The binder covered a patch of strands and adjoining loops where charged side chains mixed with aromatic and aliphatic ones, on the DUF2845 domain-containing protein from uncultured Desulfobacter sp. Nothing was measured at the bench: all structures and effects on binding came from computation.

Target sequence: MRSYVNTYAFRCGDGKRNLASEGQHKYQILKDCGPPVSKEIVGVDESRGVYRIVEEWLYIINERGSKQMYLIKFDDKGIAVKIDWLGKQI

Starting antibody Fv: VH: EVKLEESGGGLVQPGGSMKLSCVASGFDFDDFEINWVRQSPEKGLEWVAEIQSDDDEYVTYYAESVKGRFTISSDKSKRSVYLQMNNLRAEDTGIYFCSLQDHPDYYWGQGTLVTVSS VL: QAVVTQESALTTSPGETVTLTCRSSTGASVRRHIVNWVQEKPDHLFTGLIGGMNQRFPGVPARFSGSLIGDKAALTITGAQTDDEAIYFCALDGKRNLVFGGGTKLTVL

In silico complex, binder last:
Amino acid sequence: MRSYVNTYAFRCGDGKRNLASEGQHKYQILKDCGPPVSKEIVGVDESRGVYRIVEEWLYIINERGSKQMYLIKFDDKGIAVKIDWLGKQI
Amino acid sequence: EVKLEESGGGLVQPGGSMKLSCVASGFDFDDFEINWVRQSPEKGLEWVAEIQSDDDEYVTYYAESVKGRFTISSDKSKRSVYLQMNNLRAEDTGIYFCSLQDHPDYYWGQGTLVTVSS
Amino acid sequence: QAVVTQESALTTSPGETVTLTCRSSTGASVRRHIVNWVQEKPDHLFTGLIGGMNQRFPGVPARFSGSLIGDKAALTITGAQTDDEAIYFCALDGKRNLVFGGGTKLTVL
């Protein structure tokens, strides 16, 4: 069973010189990292009244012949509020 | 086990040239991100250059302080990354390390000393 | 042109918990970077400790942990040992450059 680990940022894009990080708007991430392998509009939990997670993007980044998986969670303002490393894809 | 071994350092006069080598093992040399980092008493640790490999396609980046003078390259058949340093200056003096970034891991070699002095 | 700031020196004792910090002078949270911690021992022996803010390098003892505290990265050594006496660098890996802190000299008496 894999553990999700909050990593805050990861390298992406052509030449892996760009950076996706928490706090960035999804337009900036899309411009710098290109399209994710998957986008999902998710249900919203408003019980706390602070943030709504409304969208998740999955990135797979090739690193040393293995593929690293990252999940970005966006709030209703399009801000990346959490980035998790999901481990290597086997 | 990842291993990185630098070589090629030594004494060189200002304006001279030198080529450093980094021999790498323990990972897939078709896809990698390798950096050169140098250490000096005056500036501490300083990033110098990066080479990224995606099969036979290479992308390179340089610190502003070395751009135009240094060239990073790779020879897949020798499992090596090189740093060609031209027009060397006294401020280029330091211990040069190659390092591999493999999130979350960050591997370092033992370093090779470069001294630029008259 | 960010400056990465670390304590220049800290002193602790065997068995104590010590926390080293790392911040960016630009005021931006370090969470907007890939944060790494590296240990330097004599003679320029560098060993990676923590990557991605909080993930231990294989073989690194569990007493080393990384975290985000406010806008700073923190390296905590829980139960310091005499062999932990070293210089500790944080590195902020951002867009198109990698910036190192000046290093914290940890003395274990």
């Amino acid at each position: 069973m894999r553990s999700y680990v909050n990593t805050y940022a990861f390298r992406c894009g052509d030449g892996k010189r760009n950076l996706a990080s928490e706090g960035q708007h999804k337009y900036q991430i899309l411009k710098d990292c290109g399209p994710p392998v998957s986008k999902e509009i998710v249900g919203v939990d408003e019980s706390r009244g602070v943030y709504r997670i409304v969208e998740e993007w999955l990135y797979i980044i090739n690193e040393r012949g293995s593929k690293q998986m990252y999940l970005i969670k966006f709030d209703d303002k399009g801000i990346a509020v959490k980035i998790d490393w999901l481990g290597k894809q086997i | 086990e990842v291993k990185l071994e630098e070589s090629g350092g030594g004494l060189v006069q200002p304006g001279g040239s030198m080529k450093l080598s980094c021999v790498a093992s323990g990972f897939d040399f078709d896809d990698f991100e390798i950096n050169w980092v140098r250490q000096s008493p005056e500036k501490g640790l300083e990033w110098v250059a990066e080479i990224q490999s995606d099969d036979d396609e290479y992308v390179t980046y340089y610190a502003e302080s070395v751009k135009g003078r240094f060239t990073i390259s790779s020879d897949k058949s020798k499992r090596s990354v090189y740093l060609q340093m031209n027009n060397l200056r006294a401020e280029d003096t330091g211990i040069y390390f190659c390092s591999l970034q493999d999130h979350p891991d960050y591997y370092w070699g033992q370093g090779t000393l470069v001294t630029v002095s008259s | 042109q960010a400056v990465v700031t670390q304590e220049s020196a800290l002193t602790t004792s065997p068995g104590e918990t010590v926390t080293l910090t790392c911040r960016s002078s630009t005021g931006a949270s370090v969470r907007r970077h890939i944060v790494n911690w590296v240990q330097e021992k004599p003679d320029h022996l560098f060993t990676g400790l923590i990557g991605g803010m909080n993930q231990r390098f294989p073989g690194v003892p569990a007493r080393f942990s990384g975290s985000l505290i406010g806008d700073k990265a923190a390296l905590t050594i829980t139960g310091a040992q005499t062999d932990d006496e070293a210089i500790y660098f944080c590195a902020l890996d951002g867009k198109r450059n990698l910036v190192f802190g000046g290093g914290t000299k940890l003395t274990v008496l």

Numbering runs sequentially along each chain. Binder residues are marked VH or VL, and unmarked residues belong to the target. Each variant was built on, and compared with, the best design so far, called the baseline.

The first variant, VL N54S+Q55I+K95S, was a better predicted binder and became the baseline. In CDR-L2, VL Ser54 preserved the hydrogen bond to the Asn6 backbone, while VL Ile55 offered Val5 and Trp85 a fully nonpolar partner in place of glutamine. In CDR-L3, VL Ser95 gave up the lysine's salt bridge to Asp32 but removed a positive charge near Arg11 and Arg17. Either the packing or the charge change may have helped.

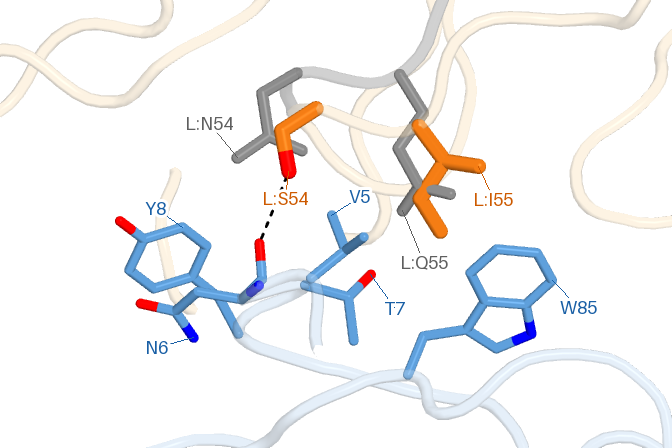
VL Q55I+N54S beside Val5, Asn6 and Trp85, with old side chains gray, new ones orange and target residues blue. Throughout, dashed lines are the polar contacts of just the one model drawn; the text counts only contacts that most of the models share.

For VL R31L+I55S the predicted effect was negative, and no reliable pose emerged. VL Arg31 in CDR-L1 had lain against Tyr8 and paired with Glu22. Leucine cannot form that ion pair, and serine offers little to Val5 and Trp85, so either replacement could have contributed.

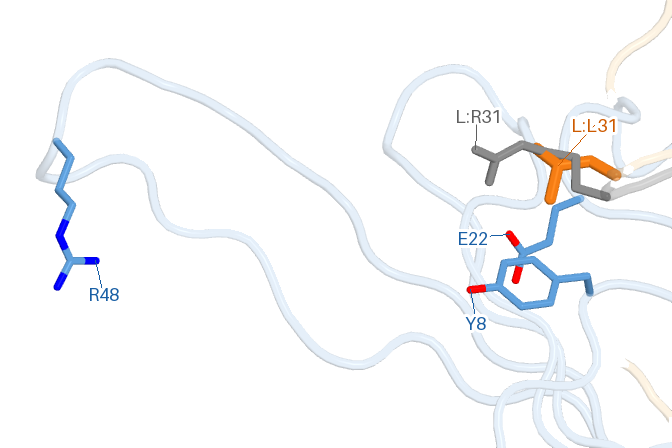
VL R31L with Tyr8 and Glu22.

VL R31T+R32K was predicted to be neutral. VL Thr31 still rested on Tyr8 without the Glu22 salt bridge, and VL Lys32 only grazed the target, like the arginine before it. The bridge thus looked dispensable, shifting suspicion for the previous result toward VL I55S.

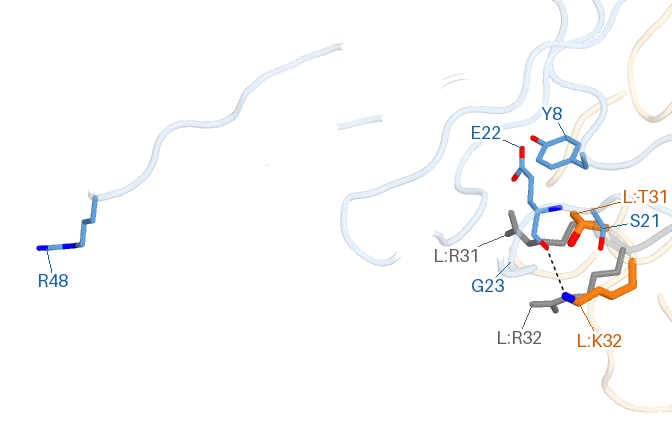
VL R31T+R32K near Tyr8, Ser21, Glu22 and Gly23.

The calculation favored VL H33Y, which was carried forward. Both rings merely brushed Ala9 and Leu19, so direct contacts did not explain the gain. Tyrosine may have settled neighboring CDR-L3, where VL Ser95 now met Leu19 and VL Arg96 hydrogen-bonded to Asn18 and the Arg17 backbone.

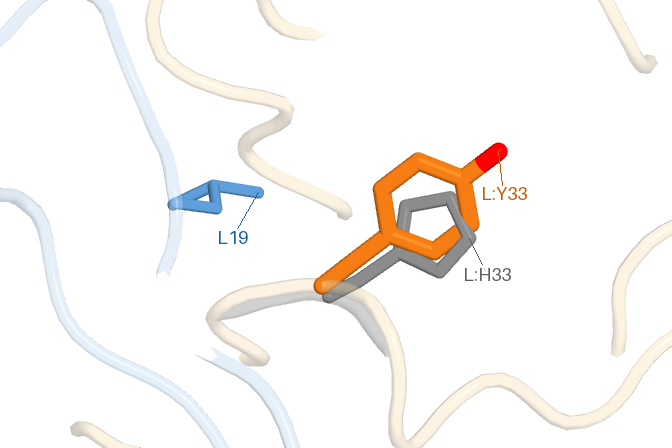
VL H33Y next to Leu19.

With VH D54Y in CDR-H2, the modelled interaction stayed about the same. The aspartate had hardly reached Gly15, whereas tyrosine lay across Gly15 and Lys16, but the extra contact brought no clear benefit.

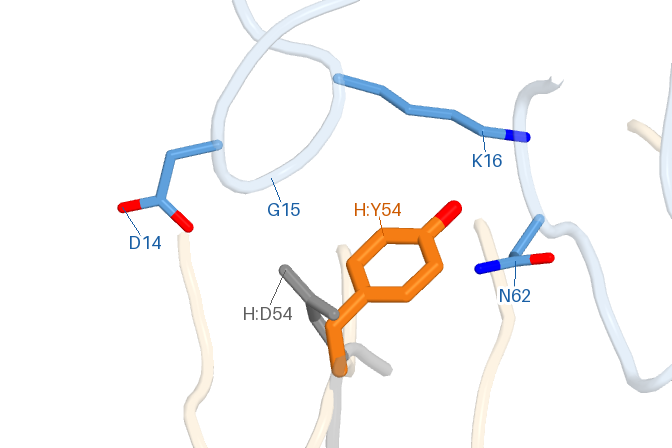
VH D54Y beside Gly15 and Lys16.

VL D93E in CDR-L3 was predicted to make little difference. The longer acid retained the salt bridge to Arg11 and added packing against it. However, the recently gained contacts of VL Ser95 and VL Arg96 disappeared, perhaps cancelling any advantage.

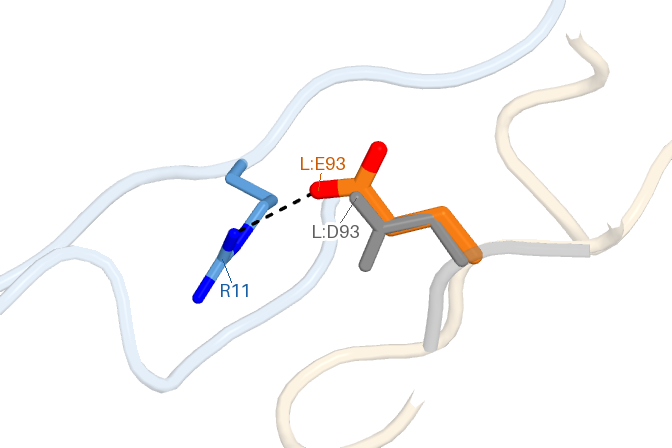
VL D93E with Arg11.

The calculation was indifferent to VH F27W in CDR-H1. Both aromatic rings leaned on Arg64, and the larger one found no additional partner.

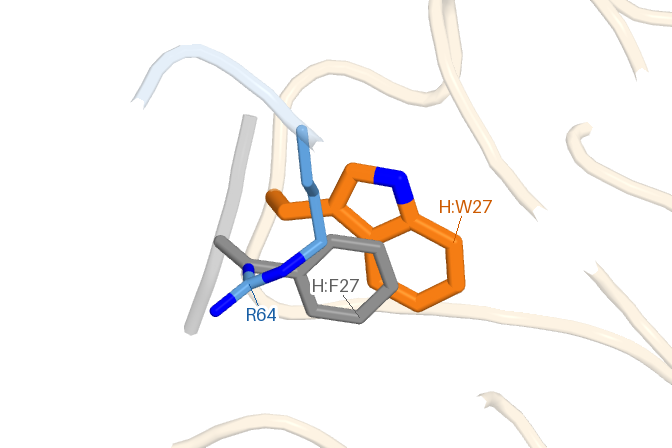
VH F27W against Arg64.

VH H103P gave a poorer predicted binder. This CDR-H3 histidine had packed against Tyr70 and hydrogen-bonded to it, while its backbone bonded to Gln68. Proline has neither a polar side chain nor a backbone NH, and it made only glancing contact with Glu63 and Tyr70, which plausibly explained the loss.

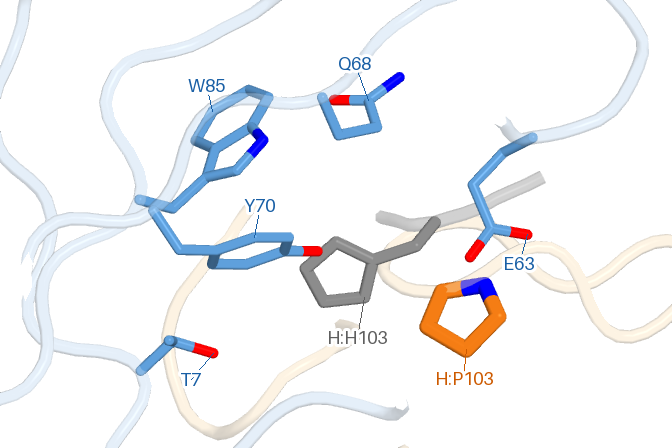
VH H103P near Glu63, Gln68 and Tyr70.

VL G52K+D93P was strongly disfavored by the calculation and had no dependable pose. The backbone of VL Gly52 had hydrogen-bonded to Thr7, a close approach that may leave no room for lysine. Proline also removed the acid that paired with Arg11, so the blame could not be divided.

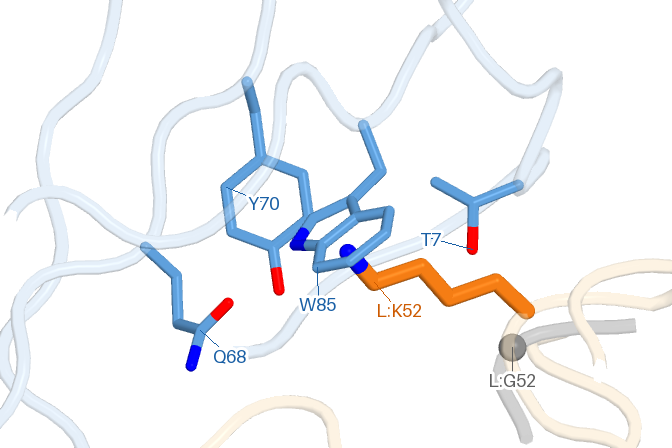
VL G52K, laid onto the earlier design's pose, with Thr7, Gln68, Tyr70 and Trp85.

The modelled interaction became much weaker with VH L100I plus VL R31K+M53R, again without a trustworthy pose. VH Leu100 had packed against Arg64, and both VL residues against Tyr8. Exchanging a nonpolar methionine for a charged arginine may have spoiled the Tyr8 contact, though branching at VH position 100 could also have mattered.

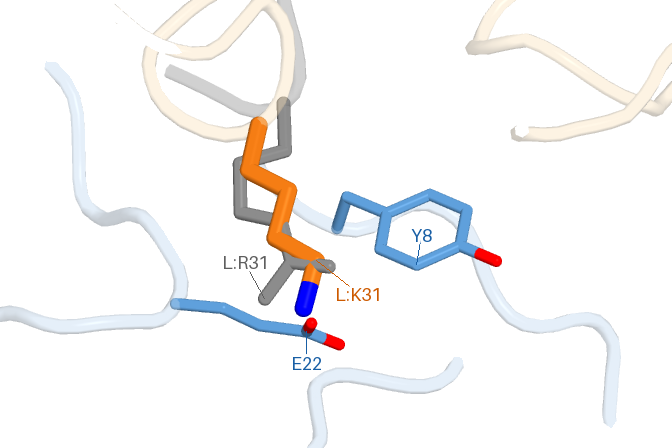
VL R31K beside Tyr8 and Glu22.

VL S54N+D93N was predicted to be highly deleterious. VL Asn54 restored the starting residue and still bonded to the Asn6 backbone. VL Asn93 reduced the Arg11 salt bridge to a neutral hydrogen bond, and VL Arg96 lost its bonds to Arg17 and Asn18. The missing charge seemed the likelier cause, although it was not tested alone.

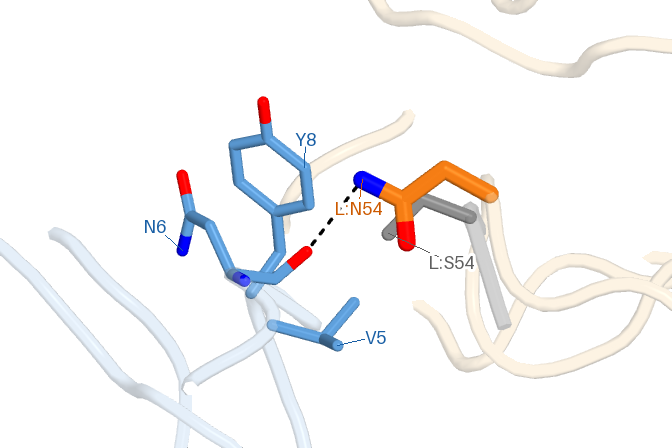
VL S54N near Val5, Asn6 and Tyr8.

For VL M53T+S54N+R96T the predicted effect was strongly negative, and the binder could not be placed with confidence. Threonine is shorter than both the methionine that reached Tyr8 and the arginine that reached Asn18 and the Arg17 backbone. Contacts on two loops may therefore have suffered together, alongside any cost of VL Asn54.

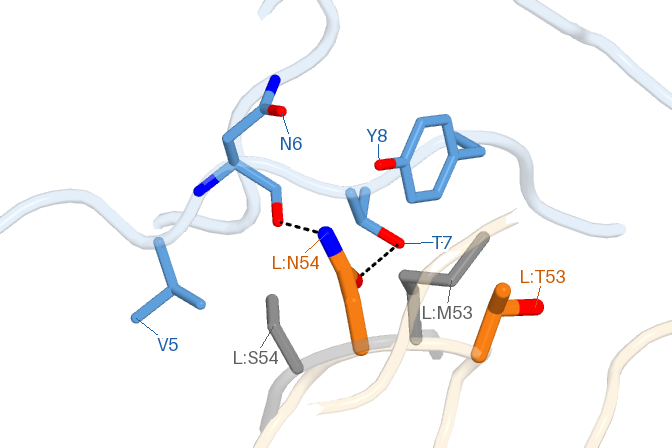
VL S54N+M53T with Val5, Asn6, Thr7 and Tyr8.

VH D31N+Q101P was predicted to be beneficial and became the baseline. Where the aspartate had simply packed on Arg64, VH Asn31 also hydrogen-bonded to Asn62 and paired backbone to backbone with Arg64. VH Pro101 had little target contact but may have shaped CDR-H3, since VH His103 and VH Asp105 gained backbone hydrogen bonds to Arg64. Neither replacement was tried separately.

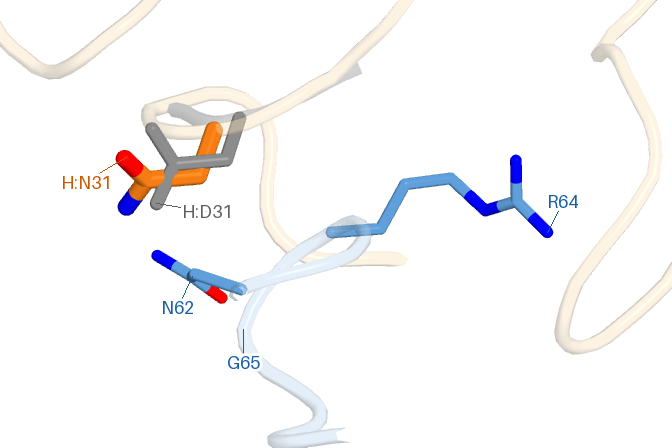
VH D31N beside Asn62, Arg64 and Gly65.

The modelled interaction grew stronger with VH D54Y+D102T, and both replacements were kept. VH Tyr54 rested on Gly15. VH Asp102 had only skimmed the like-charged Glu63, whereas VH Thr102 packed against Arg11 and hydrogen-bonded to Arg64 through both backbone and side chain. VH Asp28 and VH Glu33 also engaged Arg64. The threonine probably mattered more, as VH D54Y alone had been neutral, albeit on an earlier baseline.

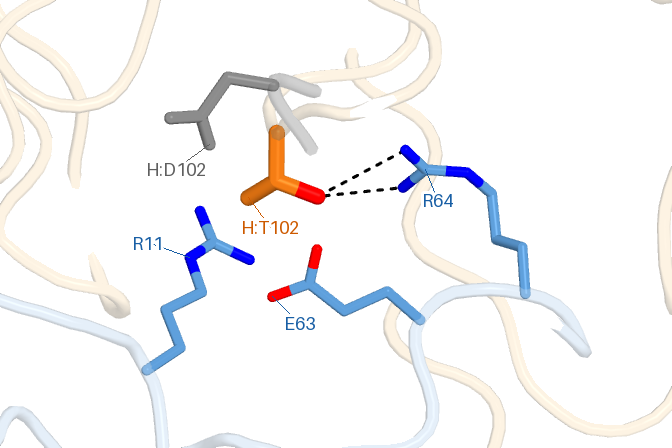
VH D102T among Arg11, Glu63 and Arg64.

VH P104Y+D105G was about as good a predicted binder as the baseline. Both CDR-H3 positions had little target contact before or after. Nearby, VH His103 gained hydrogen bonds to Glu63 while VH Thr102 lost its backbone bond to Arg64, apparently an even trade.

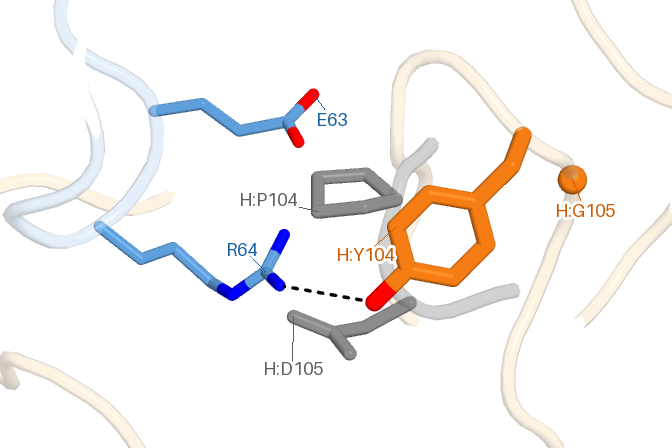
VH P104Y+D105G near Glu63 and Arg64, with the old binder laid onto the new pose.

On this baseline, VL D93E was disfavored by the calculation. Glutamate again kept the Arg11 salt bridge, but VH Phe27 and VH Asp28 lost their hold on Arg64. The extra methylene may have nudged the whole Fv, disturbing a fit that had changed since the same replacement proved neutral.

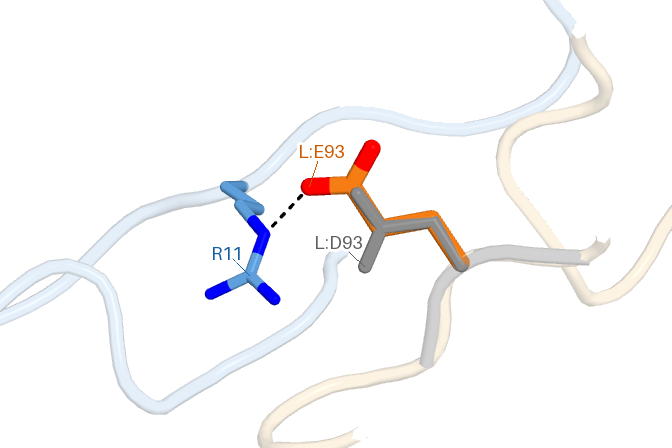
VL D93E alongside Arg11.

VH P104D weakened the modelled interaction. The proline had lightly touched Glu63, Arg64, Ser66 and Gln68, while aspartate found no stable partner, and VH Phe27 and VH Asp28 again came away from Arg64. Since tyrosine had been tolerated here in a paired replacement, a negative charge near Glu63 seemed a better explanation than lost proline rigidity.

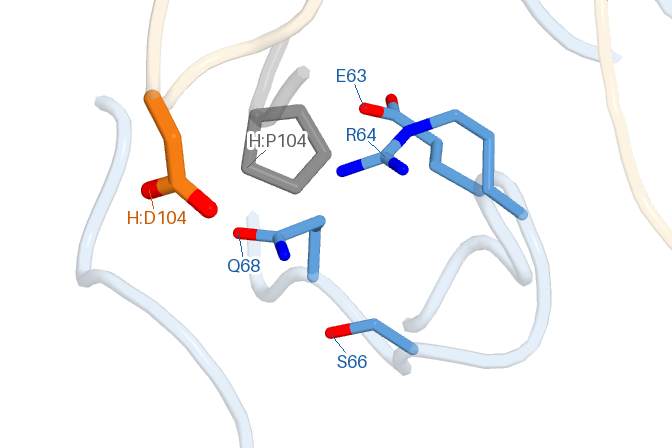
VH P104D with Glu63, Arg64, Ser66 and Gln68.

The best design overall carried VH D31N+D54Y+Q101P+D102T and VL H33Y+N54S+Q55I+K95S. It was a far better predicted binder than the starting Fv, with a confidently modelled interface.

Final sequence: VH: EVKLEESGGGLVQPGGSMKLSCVASGFDFDNFEINWVRQSPEKGLEWVAEIQSYDDEYVTYYAESVKGRFTISSDKSKRSVYLQMNNLRAEDTGIYFCSLPTHPDYYWGQGTLVTVSS VL: QAVVTQESALTTSPGETVTLTCRSSTGASVRRYIVNWVQEKPDHLFTGLIGGMSIRFPGVPARFSGSLIGDKAALTITGAQTDDEAIYFCALDGSRNLVFGGGTKLTVL

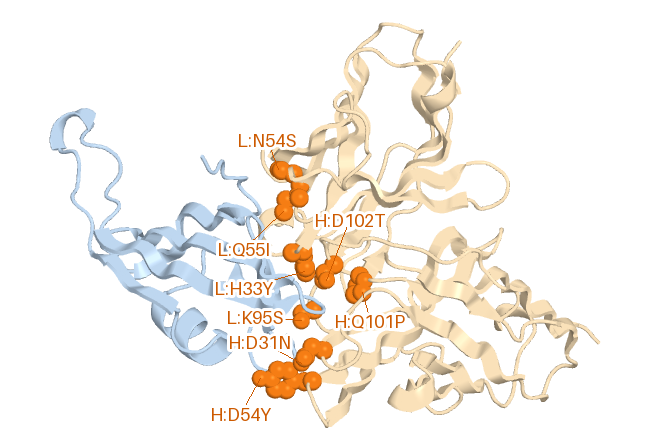
The whole final complex, with the target pale blue, the binder pale orange and side chains that differ from the start as orange spheres.

Taken together, the predictions favored a binder that held both Arg11 and Arg64. Arg11 was best served by an acid at VL position 93, preferably aspartate, supported by VH Glu50. Arg64 suited a mix of packing from VH Phe27, Phe32 and Leu100, a salt bridge from VH Glu33, and hydrogen bonds from the VH Asp28 backbone and the small, neutral VH Thr102. Beside these, Tyr70 called for a polar ring like VH His103.

On VL, the favored designs placed nonpolar side chains on the target's hydrophobic residues: VL Ile55 on Val5 and Trp85, VL Met53 on Tyr8, and VL Ile34 on Ala9, Phe10 and Leu19. They also had tyrosine at VL position 33, small residues at VL positions 52, 54 and 95, and VL Arg96 reaching Asn18.

The predictions argued against proline at VH position 103 and an acid at VH position 104. Less certainly, because the replacements came in groups, they also discouraged removing the charge at VL position 93, adding bulk at VL position 52, or making VL positions 53 and 55 polar.